The target is an ASCH domain-containing protein from the Parcubacteria group.

Target sequence: MKKKSRLNLNPNEMAFRKIYWPLLQQKKIFTVFRPDSRMCGEHKGYCEGQKVQARIIDKVGTDWAGIPPKFSGKFFKNIIIKKIEIRKIKQLVRRDFKGSTPDIYDKNLLIYHLGVVYNLSPEEINLESLVTKISFVYL

Starting binder: QESIEIIKAFHYFHRSYDEVNFTDEEMLELWDILYELIDSPNARENIRRFREAIRRIIRENRQ

Modelled complex:
């Protein structure tokens, strides 16, 4: 049987919770972290040079039920992906968090944040886990 | 240790956001304070200031 929990996001979109909208407006965010590998050509992956809409969501989706997030209407910023790196969380250093948000500015905060946002247990998200670091610029 | 206290402060921030429905301007003010606090060399004092700032903004903007 096919895997049913794959979230069907438009590959040219990147979701942000509304709490971050003021920071997107001020262009203060230019680094994000996503769980697992999200390289070009992979599920939920991005490619360097790709034009993407950083869109605000009103309600998160559920990957295992195939429920997409509910996007806010017109709250978005156009961005271009500049760099994509796969890293184990334990390998991250302070400068890797430059351009991220203060609630994930070190490895412990990142683990906590990803566990909450993606509903991941400590066995699923910890220092040995892979994350994709995505750097971008605004159009 | 400091990470635990920062995690608690961020948990409080996210919960307050879900419950209080801050305006964009209030959210920007809270984020600006948070950026200032994490750039400071005195983490413990900055965590205290952040918690107090959230309480002040809630109090002032909710009557």

All structures and binding outcomes here are model predictions, not measurements.

The first step is L34Y, in the binder's second helix, where leucine packs against the target's P102. Binding is predicted to be impaired. The model finds no reliable placement for the variant, so perhaps the space beside the proline is too tight for tyrosine.

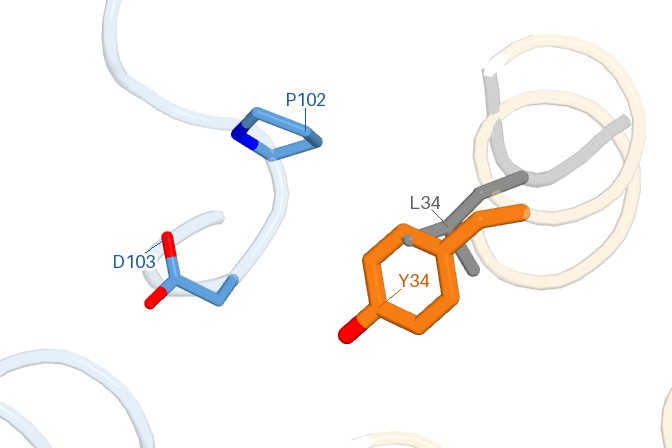
L34Y near the target's P102 and D103, with the old side chain gray, the new one orange and target residues blue. The close-ups each come from a single predicted structure, whose polar contacts are dashed; the description keeps to bonds found in a majority of the models.

Next comes Y35N/I38M. The binder's Y35 rests on the target's L23, K28 and P102, and I38, in the following loop, on P102 and Y105. Carrying these changes, the binder is expected to bind worse than the starting design. Its position becomes uncertain. Losing the ring's broad surface is a plausible cause, though methionine may contribute.

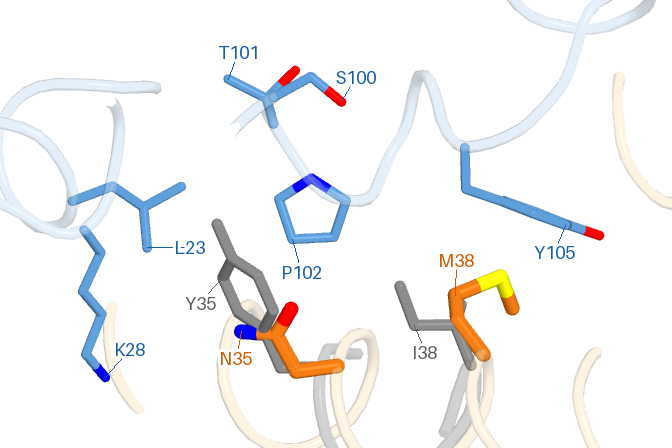
Y35N/I38M with the target's L23, K28, P102 and Y105.

I7F/D32N changes a first-helix isoleucine lying against the target's L109 and Y112, and an aspartate that forms a salt bridge with its K28. In the model, this variant seems to bind about as strongly as the starting design. F7 packs on the target's Y112 and V116, while neutral N32 only grazes K28. The salt bridge may be dispensable, or the ring may compensate.

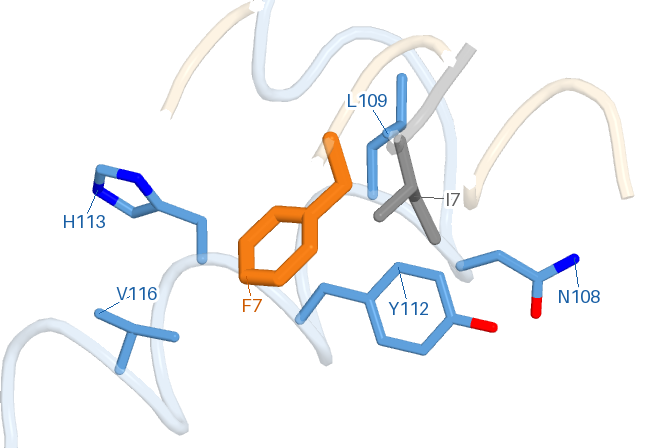
I7F with the target's L109, Y112 and V116.

In F10G/H14R/M27L, the binder's original F10 touches the target's D103, H14 touches I19, and M27 touches I19 and P22. The changes are predicted to leave the binder less able to bind. L27 keeps methionine's partners, and R14 bonds with the target's Y20 and D103 while approaching its like-charged R17. G10 loses contact. Glycine, which removes packing surface and tends to loosen helices, is a likely culprit.

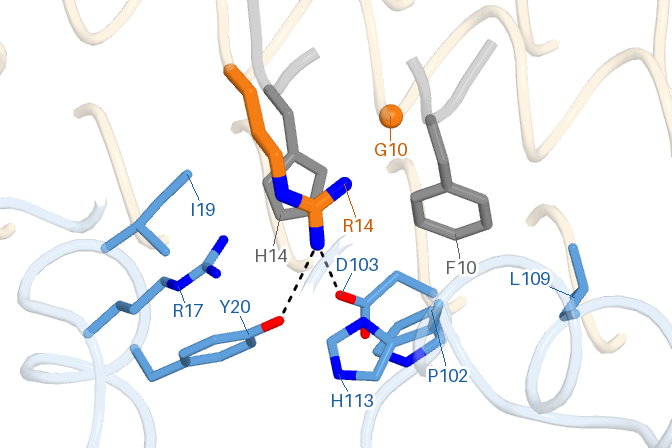
H14R and F10G with the target's R17, I19, Y20 and D103.

S3Q/D32E lengthens a serine that skims the target's D106, N108 and L109, along with the aspartate paired with its K28. Computed binding is as strong as in the starting design. Q3 packs against the target's N108, E32 finds no lasting partner, and the binder's I7 leaves L109. Again, the K28 salt bridge looks optional.

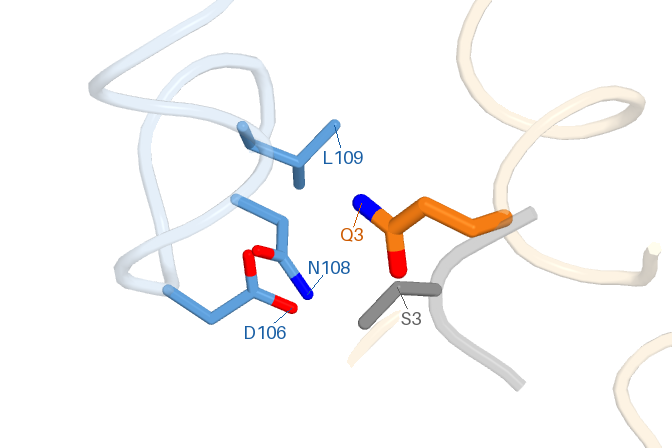
S3Q with the target's D106, N108 and L109.

S3D/D24E/L34Y alters the same serine, an aspartate brushing the target's W21, P22 and Q25, and the leucine on its P102. This sequence is predicted to bind far more loosely. No dependable arrangement emerges. L34Y already scores as a setback alone, and a negative charge near the target's D106 may add to it.

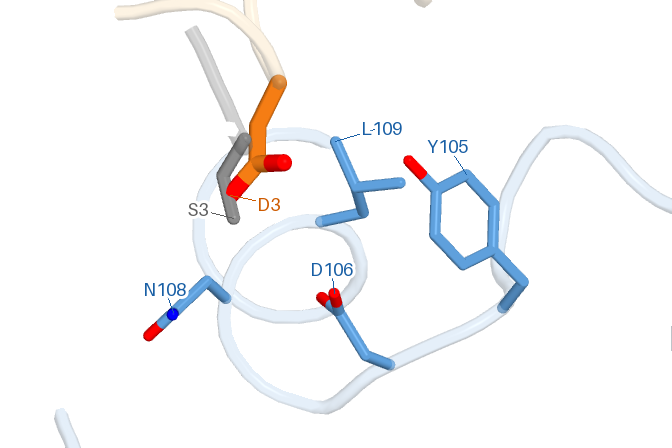
S3D with the target's D106, N108 and L109.

I6Y/H14W/D24V replaces the binder's I6, on the target's L109, H14, on its I19, and D24, near its P22. Predicted binding is greatly impaired. The model cannot place the binder with confidence. Two bulky rings might crowd the first helix's binding face, but the changes cannot be separated.

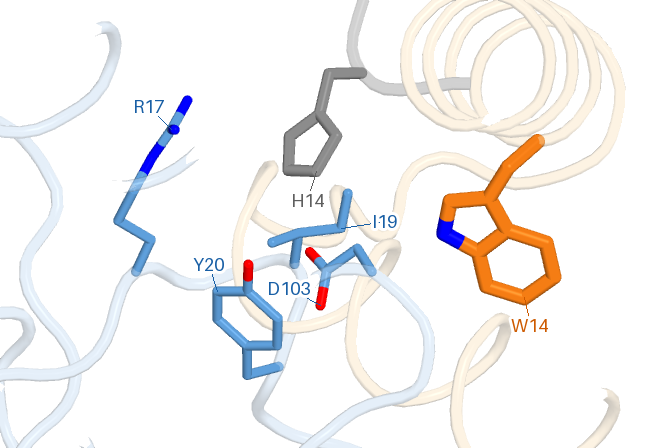
H14W, laid onto the earlier design's pose, with the target's R17, I19, Y20 and D103.

H11N/H14R/Y17D also concerns the first helix. The binder's H11 hydrogen-bonds to the target's Y112, H14 touches I19, and Y17 lies across K18 and I19. With these changes, the binder is expected to bind better, and it becomes the best design so far. N11 keeps the hydrogen bond and also packs on the target's Y112, and S3 settles against its L109. However, R14 sits near the target's positive R17, and D17 has no stable partner. The snugger asparagine may help, but no single change can take the credit.

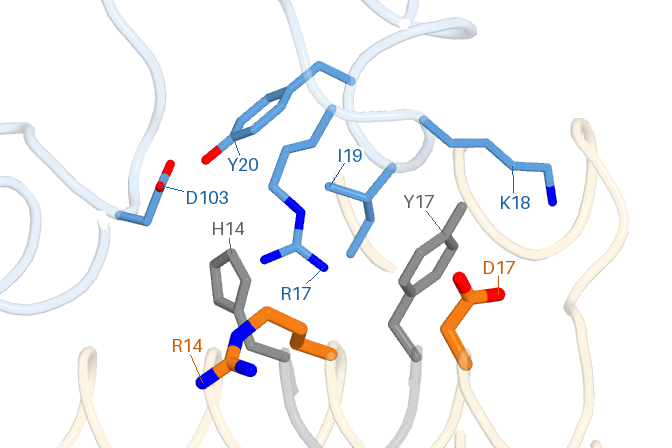
H14R and Y17D with the target's R17, K18 and I19.

Building on that design, E2Q neutralizes a glutamate with no lasting target contact. The variant seems, by prediction, to bind less strongly than the best design so far. Q2 makes no contact either, yet the first helix rearranges its interactions. The binder's I4, I7 and K8 gain contacts, while S3, I6 and F10 lose theirs with the target's D106, L109 and D103, respectively. The effect is presumably indirect.

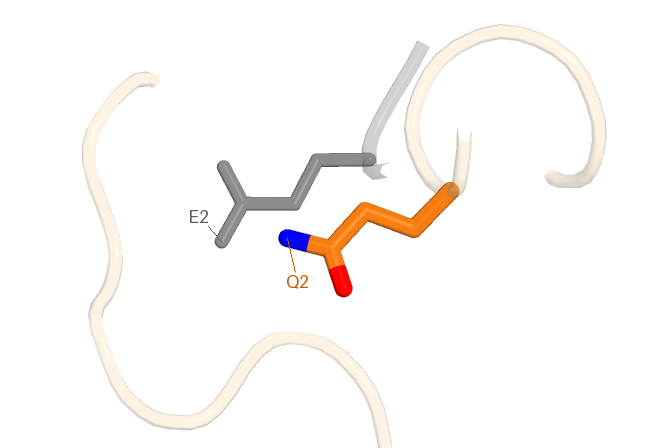
E2Q, with no target residue close enough to draw.

M27L now comes alone, replacing the second-helix methionine on the target's I19 and P22. It is predicted to leave the binder far better able to bind, and is carried forward. Leucine touches the same residues, and the binder's D17 gains a salt bridge to the target's K18. A branched, less flexible side chain may seat this hydrophobic patch more firmly. Its earlier companions, or the different background, may have masked that benefit.

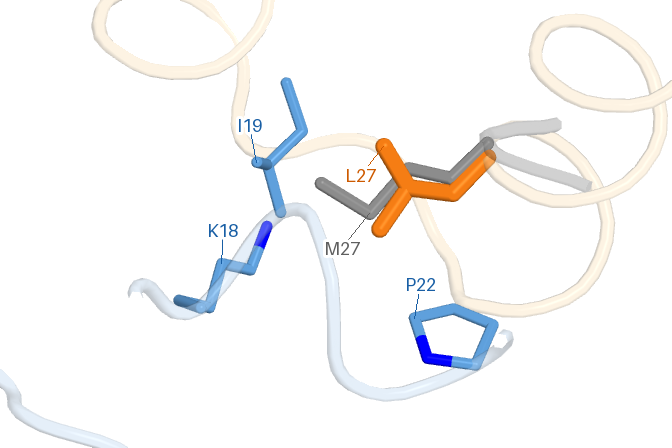
M27L with the target's K18, I19 and P22.

N46K/N61K changes two third-helix asparagines, neither in steady contact with the target. Modelled binding is stronger than in the best design so far, so both changes stay. The lysines also remain off the interface, and contacts do not explain the gain. Lysine favors helices more than asparagine does, which might steady the fold.

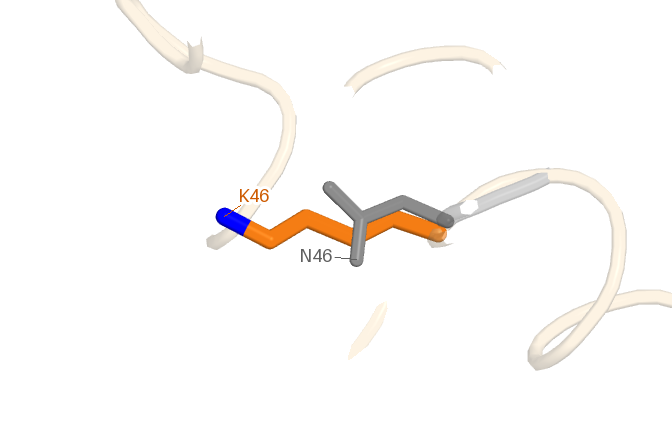
N46K, with no target residue close enough to draw.

L27M/I38E/R62A changes the leucine on the target's I19 and P22, the isoleucine on its P102 and Y105, and an arginine away from the interface. The sequence is predicted to bind much more loosely. M27 keeps the same partners, but E38 retains only the target's Y105, and the binder's D39 loses a salt bridge to R94. Undoing M27L probably costs something, as may putting a charge on a hydrophobic patch.

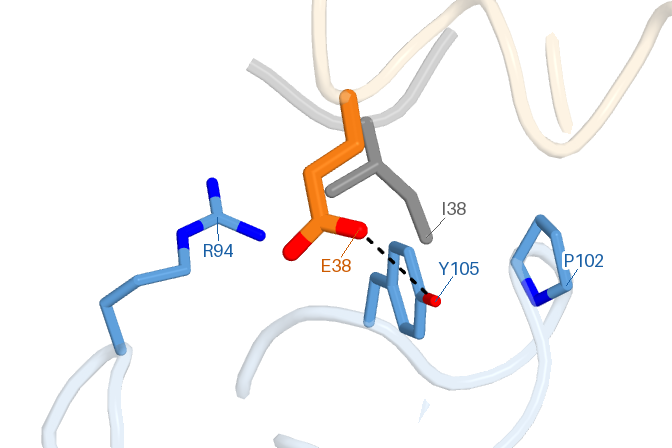
I38E with the target's R94, P102 and Y105.

R14L removes the binder's positive charge beside the target's R17. Binding is predicted to be impaired. L14 only brushes the target's R17 and I19. The binder's F10 and D17 pick up I19, while its distant D39 loses R94. Relieving an apparent repulsion is not enough here, and the contacts leave arginine's advantage unclear.

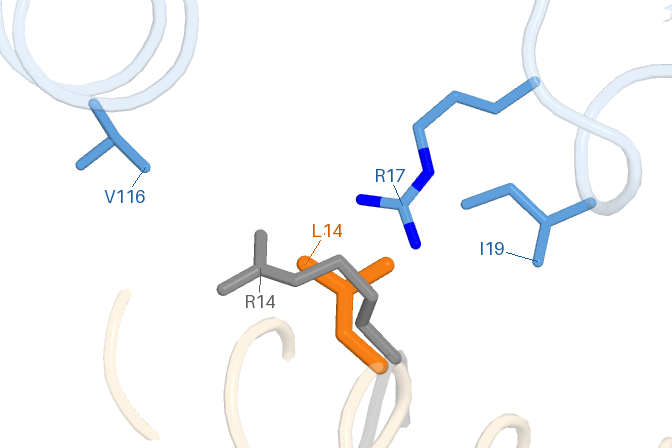
R14L with the target's R17, I19 and V116.

In I7R/N21G/Y35F, the binder's original I7 packs on the target's L109 and Y112, and loop residue N21 hydrogen-bonds to K18. Y35 covers the target's L23, K28 and P102 and hydrogen-bonds to the S100 backbone. This binder is expected to bind like the best design so far, which stays in place. R7 keeps the target's Y112, G21 loses contact, and F35 packs on L23, T101 and P102. At position 35, the ring appears to matter more than the hydroxyl.

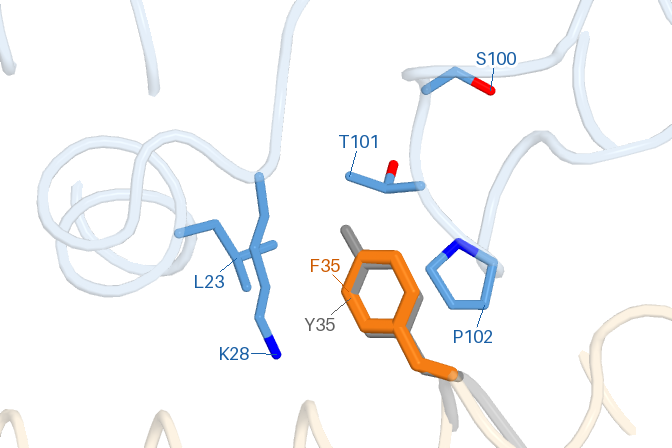
Y35F with the target's L23, S100, T101 and P102.

I6L/F13K/I38Y swaps three hydrophobic binder residues: I6 on the target's L109, F13 on I19, and I38 on P102 and Y105. The model suggests that the variant binds far less strongly. Y38 keeps its partners, but L6 and K13 lose contact, the binder shifts, and N11 loses its hydrogen bond to the target's Y112. Weakened hydrophobic anchoring of the first helix is a likely cause.

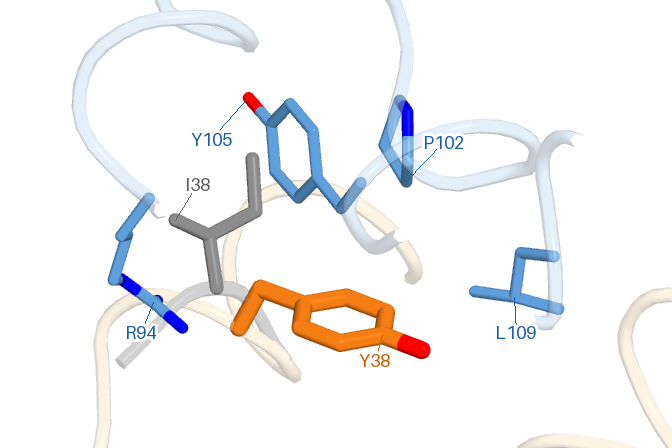
I38Y with the target's P102 and Y105.

F10Y/F22Y/D24H changes the binder's F10, on the target's D103, loop residue F22, grazing K18, and D24, on P22. It is predicted to leave the binder much less able to bind. Y10 and H24 keep those contacts, H24 adds a hydrogen bond to the target's Q25, and Y22 loses touch. The binder's salt bridges from D17 to K18 and from D32 to K28 both disappear. The added hydroxyls may disturb the fit, though no change is isolated.

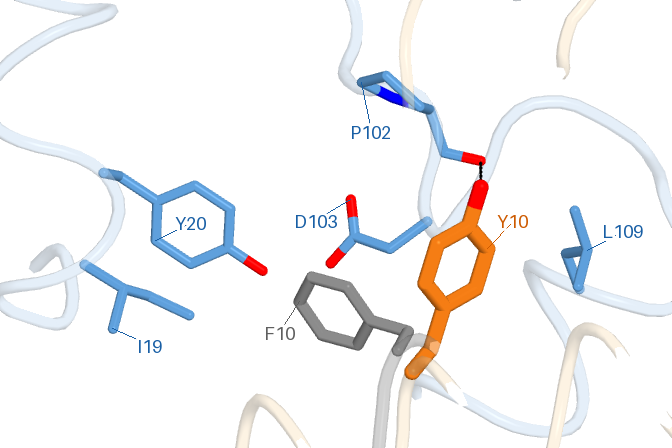
F10Y with the target's I19, P102 and D103.

The best design overall carries H11N/H14R/Y17D/M27L/N46K/N61K. It is predicted to bind far better than the starting design, with a confidently modelled interface.

Final binder: QESIEIIKAFNYFRRSDDEVNFTDEELLELWDILYELIDSPNAREKIRRFREAIRRIIREKRQ

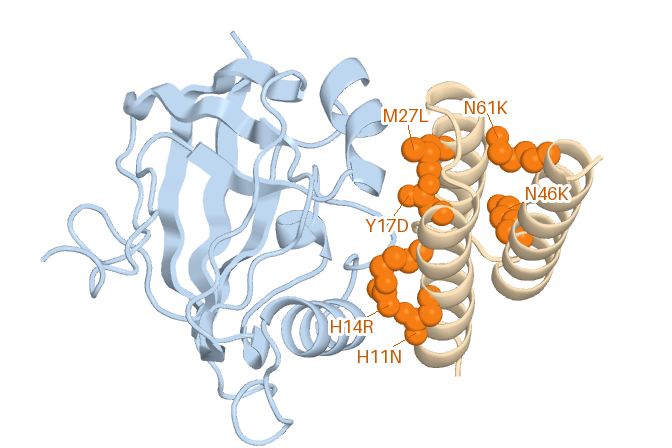
The final complex, with the target pale blue, the binder pale orange and side chains that differ from the start as orange spheres.

Against this target, the predictions favor hydrophobic coverage of I19, P22, L23 and P102. The binder's W31 sits at the center, touching the target's I19, Y20, L23 and T101 through D103 and hydrogen-bonding to the I19 backbone, although no step tests it. Around it, the clearest preferences are leucine over methionine at binder position 27 and leucine over tyrosine at 34. An aromatic ring at 35 and isoleucine at 38 also look suitable.

Along the binder's first helix, the favored design keeps I6, F10 and F13 against the target's L109, D103 and I19, with a small polar N11 bonding to Y112. Arginine beats leucine at 14, and glutamate beats glutamine at 2. At the edges, the binder's D17 and D39 pair with the target's K18 and R94, while lysines at 46 and 61 are favored as a pair away from the interface.

Binder positions 7 and 32 appear tolerant. On the weaker evidence of combined changes, the predictions argue against glycine at 10, bulky rings at 6 and 14, a small polar residue at 35, and charges at 13 or 38.